Engineer: The target is single-stranded DNA-binding protein from Fructobacillus fructosus: MINRVVLTGRLTKDVEVRYTQSGVAVGSFNLAVQRPFKDANGERESDFINAVIWRKAAENFANFTGKGALVAIEGRLQTRN

The starting binder is a nanobody, numbered sequentially along its chain: QVQLQESGGGLEQAGDSLRLSCAASGLTLSKRNMGWFRQAPGKEREFVAYISGIDGSTYYTNSVKGRFTISRDNAKNTVYLQMNSLKPEDTAVYYCARILGAGDYRSTDTVSYWGQGTQVTVSS

The predicted pose of the binder on its target:
Amino acid sequence: MINRVVLTGRLTKDVEVRYTQSGVAVGSFNLAVQRPFKDANGERESDFINAVIWRKAAENFANFTGKGALVAIEGRLQTRN
Amino acid sequence: QVQLQESGGGLEQAGDSLRLSCAASGLTLSKRNMGWFRQAPGKEREFVAYISGIDGSTYYTNSVKGRFTISRDNAKNTVYLQMNSLKPEDTAVYYCARILGAGDYRSTDTVSYWGQGTQVTVSS
Repeated sequence: MINRVVLTGRLTKDVEVRYTQSGVAVGSFNLAVQRPFKDANGERESDFINAVIWRKAAENFANFTGKGALVAIEGRLQTRN
Repeated sequence: QVQLQESGGGLEQAGDSLRLSCAASGLTLSKRNMGWFRQAPGKEREFVAYISGIDGSTYYTNSVKGRFTISRDNAKNTVYLQMNSLKPEDTAVYYCARILGAGDYRSTDTVSYWGQGTQVTVSS
């Protein structure tokens, strides 16, 4: 089944990297995605998307980026509590 | 929020040693690149030393190679600059820096956070 998300946005803070008991890197981040249209006040709102990146990519992402960085991501939509 | 705080600067004689420390708060230094820059009076801020957060590789400007050593202690969230065989030419304000992996680590353009600076003065 198709489940693919592609977003461009800015990091709202530095990526948070943690490790599982087995040593796998997990990177948590929040992405501000600006909407393509202005509201009645002439302002563009953003959607704030929580995301997780795994393993070596998590470490590299945290290393290469910082708060406010413009990034593009591709992944799967996942629900959780 | 994110704060880098240097300490350990002071007045030294040529040939002496000095250790600078940089403690971070609001940001975990593990896997992040860090460096030291310095600024002498009337000059631009220049690169001194770099440590990679990915593999721990270190790089130094030519004038300090063999004399200065950058290191880190992730448990203390701290980066160090050990400065041996000090020369009067090393006199400057030393700045701790968090360096983004995208770009040239020798350029100030890649620095996302600066410390406040600590004065190192070396008399002959």

Analyst: Every structure and binding outcome here comes from prediction, not measurement.

Engineer: The binder's Tyr113, in CDR3, hydrogen-bonds to target Asp14. Up, down, or flat: predicted binding after Tyr113Arg?

Analyst: Far down, with no reliable pose, so the starting design remains the current lead. Arginine could pair with aspartate, but charge apparently cannot replace the ring and its hydroxyl.

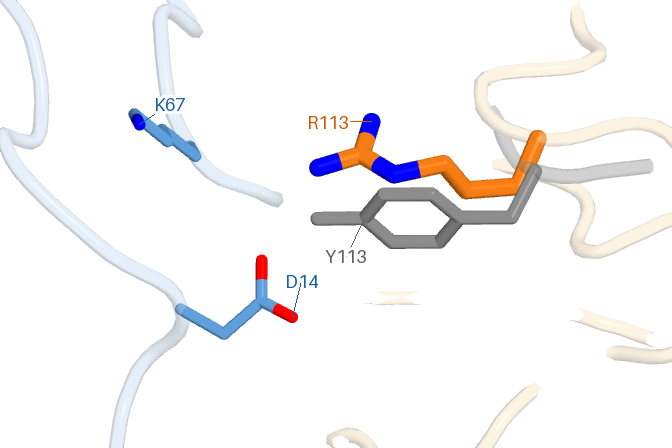
Tyr113Arg near target Asp14 and Lys67, with the old side chain gray, the new one orange and target residues blue. Here and below, any dashes link polar atoms that lie close in one sampled model; the description keeps to bonds found in a majority of the models.

Engineer: Binder Ile54 rests against target Asn63, Leu100 against target Thr65, and Ala102 grazes target Phe64. With Ile54Val, Leu100Lys and Ala102Glu, is the binder predicted to become less sticky?

Analyst: Yes, much less, and its placement is uncertain. Two new charges may be costly to bury, though no edit is tested alone.

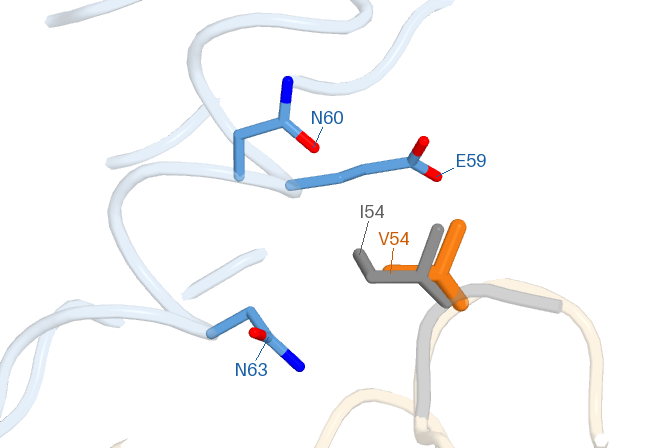
Ile54Val overlaid on the earlier pose, near target Glu59, Asn60 and Asn63.

Engineer: Ile54Ser and Ala102Val alter the same contacts with target Asn63 and Phe64. Indicate whether the pair raises, lowers, or preserves predicted binding.

Analyst: Lowers it sharply. No convincing complex emerges, so there are no contacts to explain the loss or divide the blame.

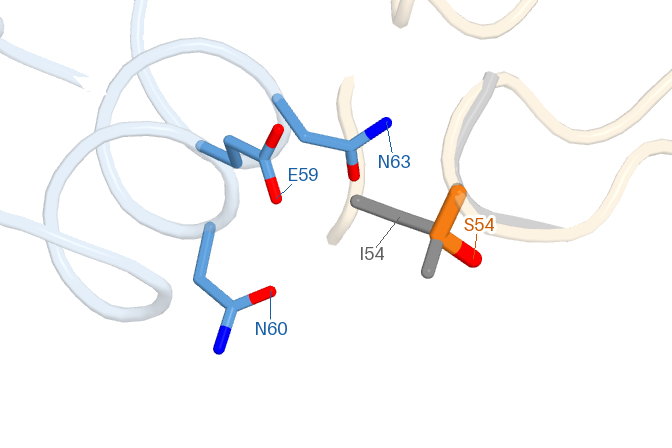
Ile54Ser overlaid on the earlier pose, near target Glu59, Asn60 and Asn63.

Engineer: In the binder's CDR1, Lys31 lies against target Glu59 and forms a salt bridge with it. Its backbone and binder Asn33 both hydrogen-bond to target Asn63. Up, down, or flat after Lys31Phe and Asn33Ser?

Analyst: Predicted binding is far up, and this becomes the current lead. Phe31 nestles against target Val17, Glu59 and Ala62, and both bonds to Asn63 persist. Binder Ile54 gains contact with target Asn60 and Phe64, while binder Arg98 trades its salt bridge with target Asp14 for a bond to the Ala62 backbone. Covering a nonpolar patch plausibly outweighs the lost salt bridges, but Ser33 may contribute too.

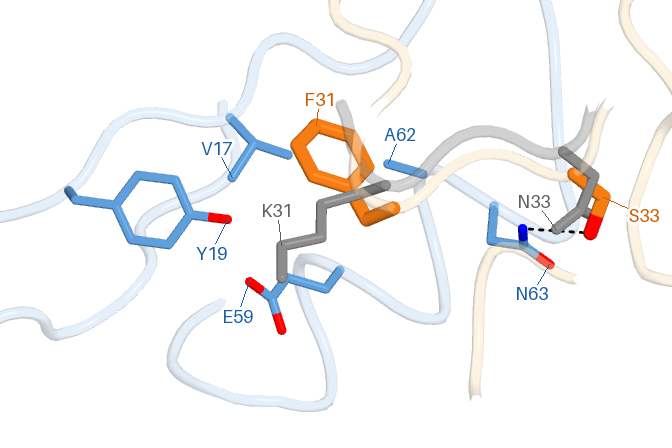
Lys31Phe and Asn33Ser with target Val17, Tyr19, Glu59, Ala62 and Asn63.

Engineer: Binder Arg32 hydrogen-bonds to the target backbone at Val15 and Ala62, Ile99 brushes target Asn63, and Ala102 sits against target Phe64. Do Arg32Lys, Ile99Thr and Ala102Met make the modelled binder less sticky?

Analyst: Yes, much less, with no dependable pose. Lysine may fail to bridge two backbone sites as arginine does, though the other edits could also matter.

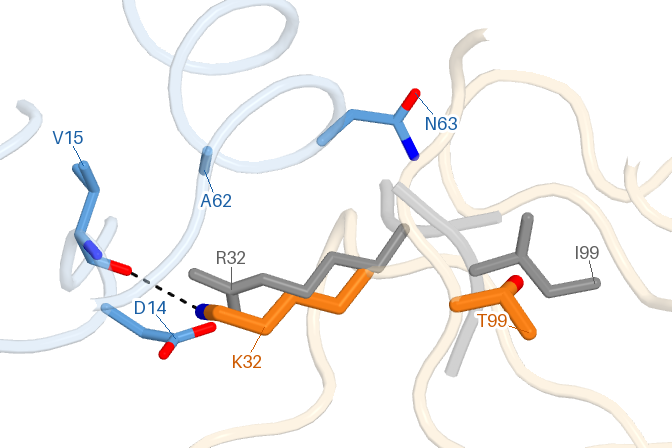
Arg32Lys and Ile99Thr with target Asp14, Val15, Ala62 and Asn63.

Engineer: Binder Leu27 leans on target Asp14. Binder Gly53 skims target Asn63, which shares a backbone-to-backbone hydrogen bond with binder Gly101. Do Leu27Gln, Gly53Lys and Gly101Ser raise, lower, or preserve binding?

Analyst: They lower predicted binding greatly, and the binder finds no clear placement. Side chains replacing two glycines may crowd Asn63.

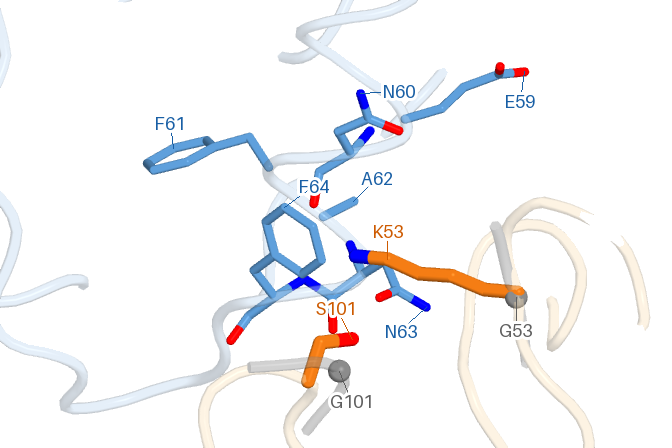
Gly101Ser and Gly53Lys overlaid on the earlier pose, beside target Glu59 through Phe64.

Engineer: Binder Ser33 and Gly101 hydrogen-bond to target Asn63, which binder Ile99 only brushes. Up, down, or flat: expected binding after Ser33Tyr, Ile99Thr and Gly101Asp?

Analyst: Far down, without a trustworthy pose. Added bulk and charge around Asn63 are possible causes that this step cannot separate.

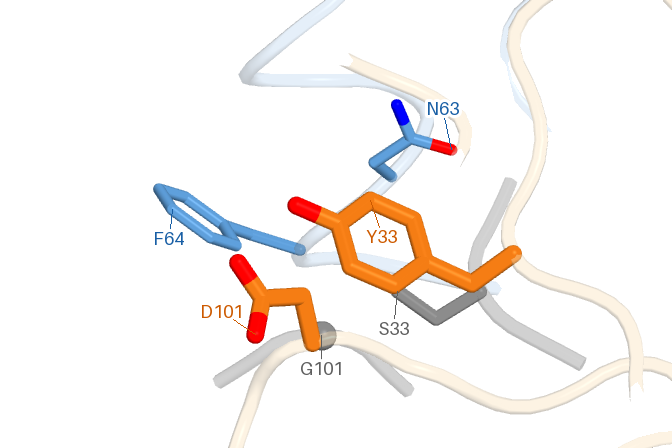
Gly101Asp and Ser33Tyr with target Asn63 and Phe64.

Engineer: Ile99Arg alone changes that faint contact with target Asn63. Is the binder predicted to become less sticky?

Analyst: Yes, much less. Arg99 still hardly reaches Asn63, but binder Ala102 loses its packing against target Phe64. The effect looks indirect, perhaps because isoleucine supports the shape of CDR3.

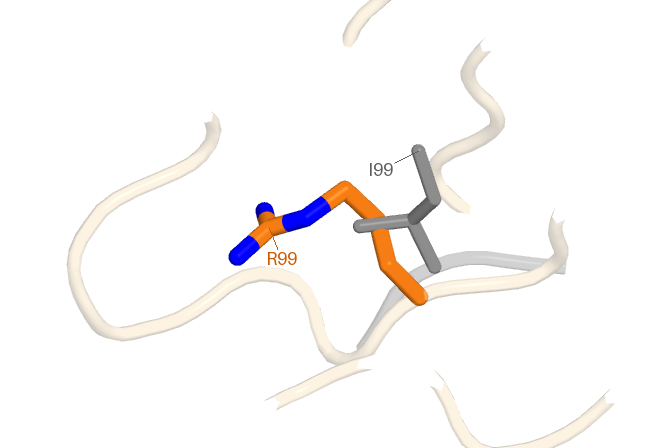
Ile99Arg, with no target residue close enough to be drawn.

Engineer: Binder Phe31 covers target Val17, Glu59 and Ala62. Binder Arg98 bonds to the target backbone at Ala62, Asn63 and Thr65, and binder Leu100 rests on that threonine. Indicate whether Phe31Asp, Arg98Thr and Leu100Tyr raise, lower, or preserve binding.

Analyst: They lower computed binding steeply, leaving the pose unresolved. Aspartate might be repelled by Glu59, and threonine is probably too short to reproduce arginine's bonds.

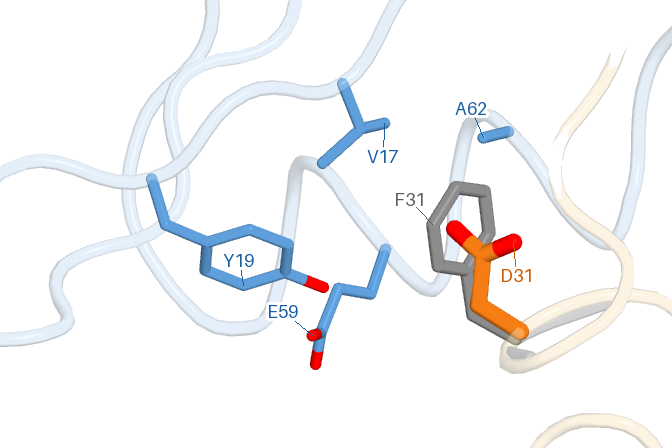
Phe31Asp overlaid on the earlier pose, near target Val17, Tyr19, Glu59 and Ala62.

Engineer: Phe31Tyr, Leu100Val and Gly101Arg alter, respectively, the ring over target Val17, the contact with target Thr65 and the backbone partner of target Asn63. Predicted binding: up, down, or flat?

Analyst: Far down. Tyr31 keeps the packing and bonds to Val17's backbone, Val100 still meets Thr65, and binder Arg98 regains its salt bridge with target Asp14. Arg101 presses against target Asn63 and Phe64. However, binder positions 31, 98 and 101 lose hydrogen bonds to Asn63, binder Arg32 loses its bond to target Ala62, and binder Ile54 leaves Phe64. Disturbing that network probably outweighs the gains.

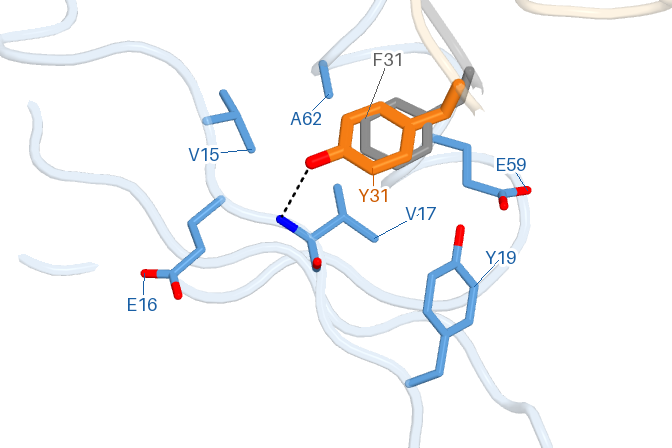
Phe31Tyr with target Val15, Glu16, Val17, Tyr19, Glu59 and Ala62.

Engineer: Leu100Gln changes only the residue resting on target Thr65. Is the binder expected to become less sticky?

Analyst: Yes, less sticky. Gln100 still lies against Thr65, but binder Gly101 switches its backbone bond from target Asn63 to Phe64, and binder Ala102 loses its packing there. Leucine may help keep the loop aligned.

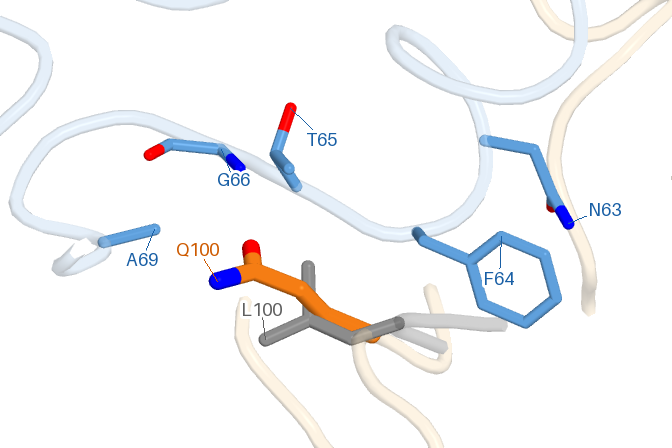
Leu100Gln with target Asn63, Phe64, Thr65, Gly66 and Ala69.

Engineer: Binder Phe31 covers the patch around target Val17, while binder Arg32 and Arg98 bond to the target backbone. Do Phe31Tyr, Arg32Gly and Arg98Val raise, lower, or preserve predicted binding?

Analyst: They lower it heavily, and no credible complex forms. Removing both arginines is a likely cause, since neither replacement offers side-chain hydrogen bonds.

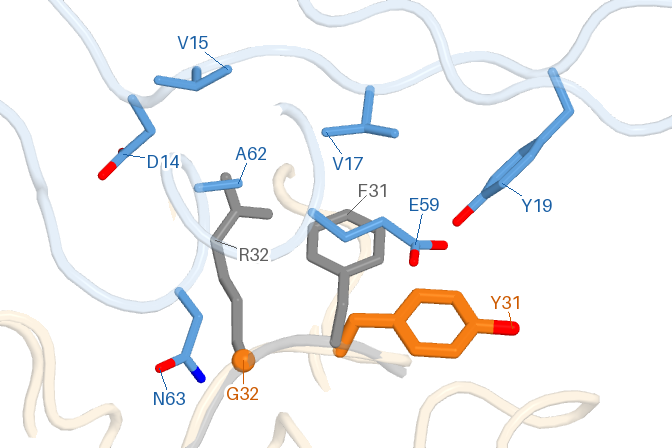
Phe31Tyr and Arg32Gly overlaid on the earlier pose, near target residues including Val15, Val17, Glu59 and Ala62.

Engineer: Binder Ser112 has no consistent contact with the target. Up, down, or flat: modelled binding after Ser112Gln?

Analyst: Up, and the edit joins the current lead. Gln112 hydrogen-bonds to target Asp14, and binder Arg98 adds a bond to target Asn63. The longer side chain seems to span a gap that serine cannot.

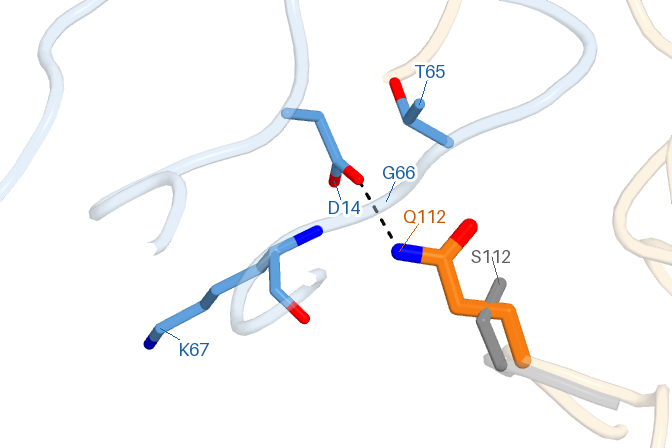
Ser112Gln with target Asp14, Thr65, Gly66 and Lys67.

Engineer: Binder Gly101 pairs backbone to backbone with target Asn63. With Gly101Ser alone, is the binder predicted to become less sticky?

Analyst: Yes, much less. Ser101 hydrogen-bonds to Asn63 and touches target Phe64, but the backbone pairing disappears, as does binder Arg98's added bond. Even a small side chain apparently disturbs this close approach.

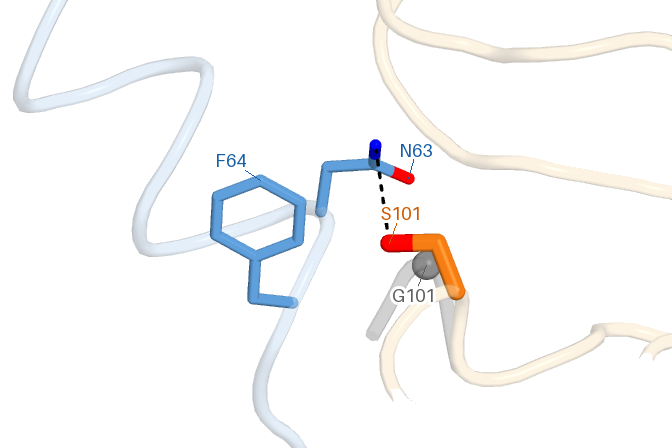
Gly101Ser with target Asn63 and Phe64.

Engineer: Binder Ile54 lies against target Asn60, Asn63 and Phe64. Binder Ala102 also meets Phe64, and binder Thr110 has no stable contact. Indicate whether Ile54Arg, Ala102Ser and Thr110Ser raise, lower, or preserve binding.

Analyst: They raise predicted binding, and all three enter the current lead. Arg54 only grazes target Lys56, Asn60 and Asn63, and Ser110 stays uninvolved. Ser102 keeps the Phe64 packing and adds a hydrogen bond to its backbone. That bond could explain the gain, but this step does not isolate it.

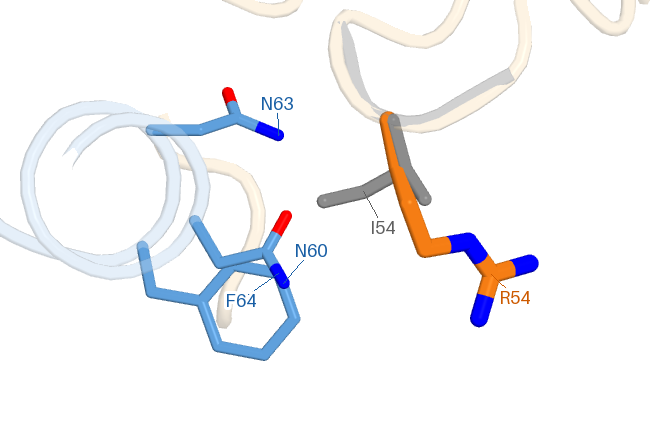
Ile54Arg with target Asn60, Asn63 and Phe64.

Engineer: Binder Gly53 skims target Asn63, and binder Tyr113 both leans on and bonds to target Asp14. Up, down, or flat: computed binding after Gly53Phe and Tyr113Met?

Analyst: Far down, with no settled pose. Phenylalanine may not fit beside Asn63, and methionine lacks tyrosine's hydroxyl; either could be responsible.

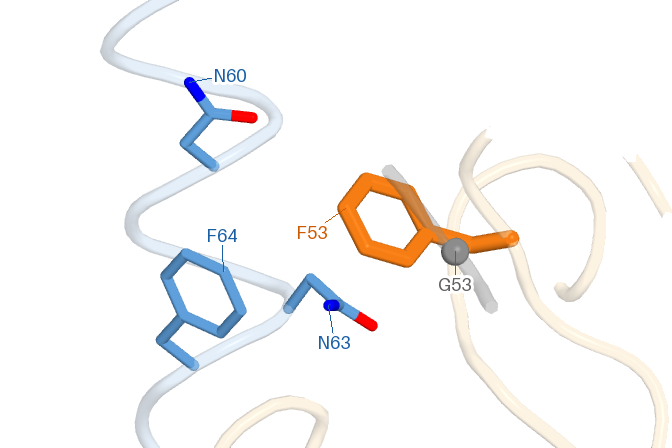
Gly53Phe with target Asn60, Asn63 and Phe64.

Engineer: Binder Phe31, Leu100 and Ser102 meet the target at the Val17 patch, Thr65 and Phe64, respectively. Do Phe31Tyr, Leu100Ser and Ser102Gly make the modelled binder less sticky?

Analyst: Yes, less sticky. Tyr31 and Ser100 gain bonds to the target backbone at Val17 and Phe64. But the Thr65 packing goes, Gly102 scarcely reaches Phe64, and binder Arg32 loses its bond to target Ala62. The new bonds apparently do not repay those losses.

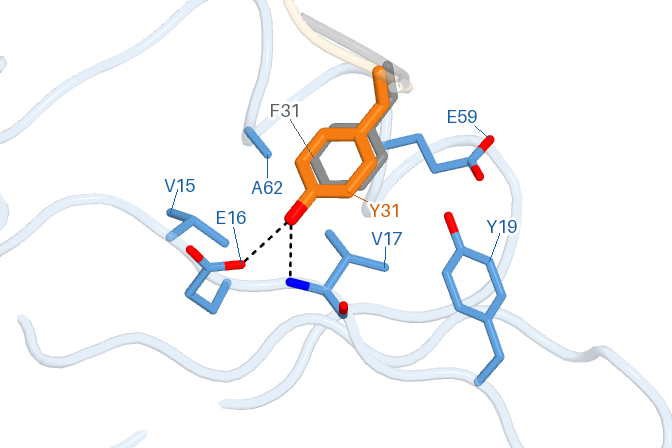
Phe31Tyr with target Val15, Glu16, Val17, Tyr19, Glu59 and Ala62.

Engineer: Tyr113His replaces the ring that leans on and bonds to target Asp14. Does it raise, lower, or preserve predicted binding?

Analyst: Lowers it sharply. His113 keeps the hydrogen bond but loses the packing. Binder Gln112 gains contact with target Gly66, while binder Arg98 loses its packing and a bond at target Asn63. Tyrosine's larger ring may both cover Asp14 and help position Arg98.

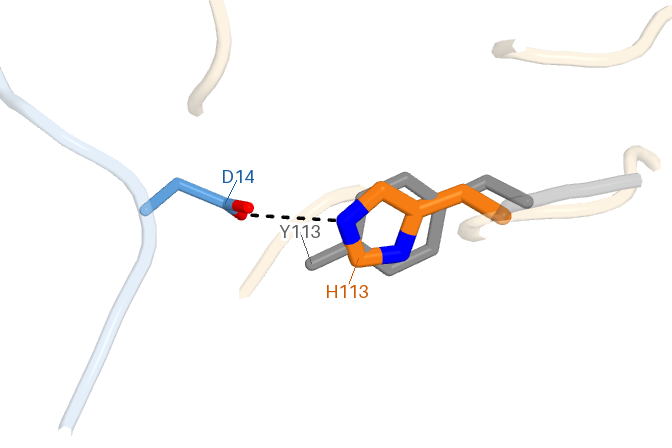
Tyr113His with target Asp14.

Engineer: Binder Phe31 covers target Val17, Glu59 and Ala62, Arg54 grazes target Lys56, Asn60 and Asn63, and Gln112 bonds to target Asp14. Up, down, or flat: expected binding after Phe31Leu, Arg54Glu and Gln112Arg?

Analyst: Far down. Leu31 misses Ala62, Glu54 makes only faint contacts, and Arg112 leaves Asp14 for target Lys67, bonding to its backbone but bringing two positive charges together. Binder Arg98 again loses packing and a bond at Asn63. Reduced coverage and repulsion may both contribute.

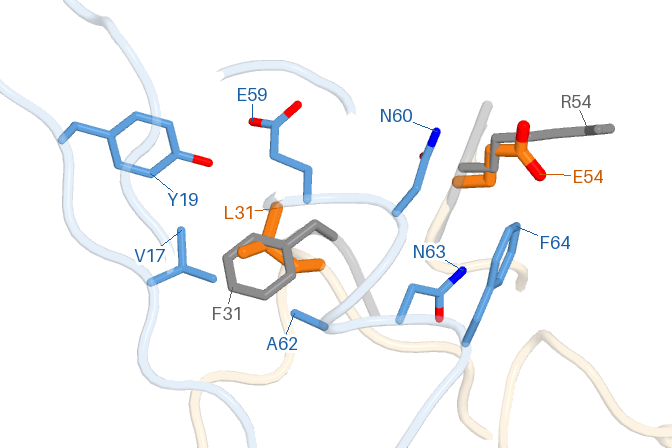
Phe31Leu and Arg54Glu with target residues including Val17, Glu59, Asn60, Ala62 and Asn63.

Engineer: Which design comes out best?

Analyst: The one carrying Lys31Phe, Asn33Ser, Ile54Arg, Ala102Ser, Thr110Ser and Ser112Gln. It has a confidently modelled interface and is predicted to bind far better than the start: QVQLQESGGGLEQAGDSLRLSCAASGLTLSFRSMGWFRQAPGKEREFVAYISGRDGSTYYTNSVKGRFTISRDNAKNTVYLQMNSLKPEDTAVYYCARILGSGDYRSTDSVQYWGQGTQVTVSS

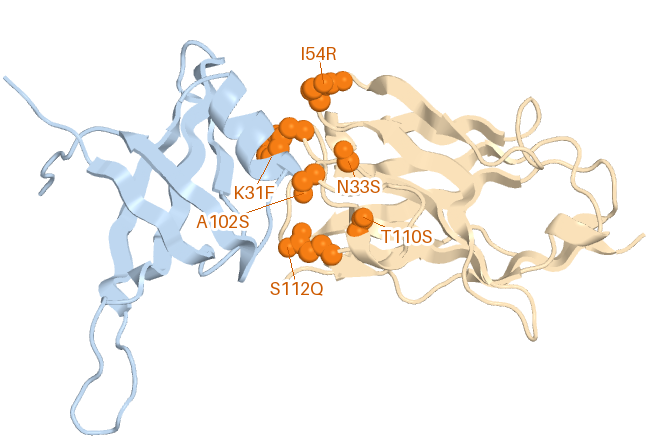
The final complex, with the target pale blue, the binder pale orange and side chains that differ from the start as orange spheres.

Engineer: What does this target want from a binder?

Analyst: The predictions favor a hydrogen-bond network centred on target Asn63 and the neighbouring backbone. On the binder, that means long donors at Arg32 and Arg98, small polar residues at Ser33 and Ser102, and glycine at 101 for backbone pairing.

Around this, they favor nonpolar cover from binder Phe31 over target Val17, Glu59 and Ala62, and from binder Leu100 over target Thr65, with binder Ile99 perhaps supporting the loop. Target Asp14 suits packing from binder Leu27, a hydrogen bond from Gln112 and both from Tyr113.

Single edits to the binder argue against serine at 101, arginine at 99, glutamine at 100, and histidine or arginine at 113. Combined edits suggest, less firmly, avoiding bulk at 33 and 53, negative charge at 31 and positive charge at 112. In these predictions, a new contact tends to help when the existing backbone bonds survive it.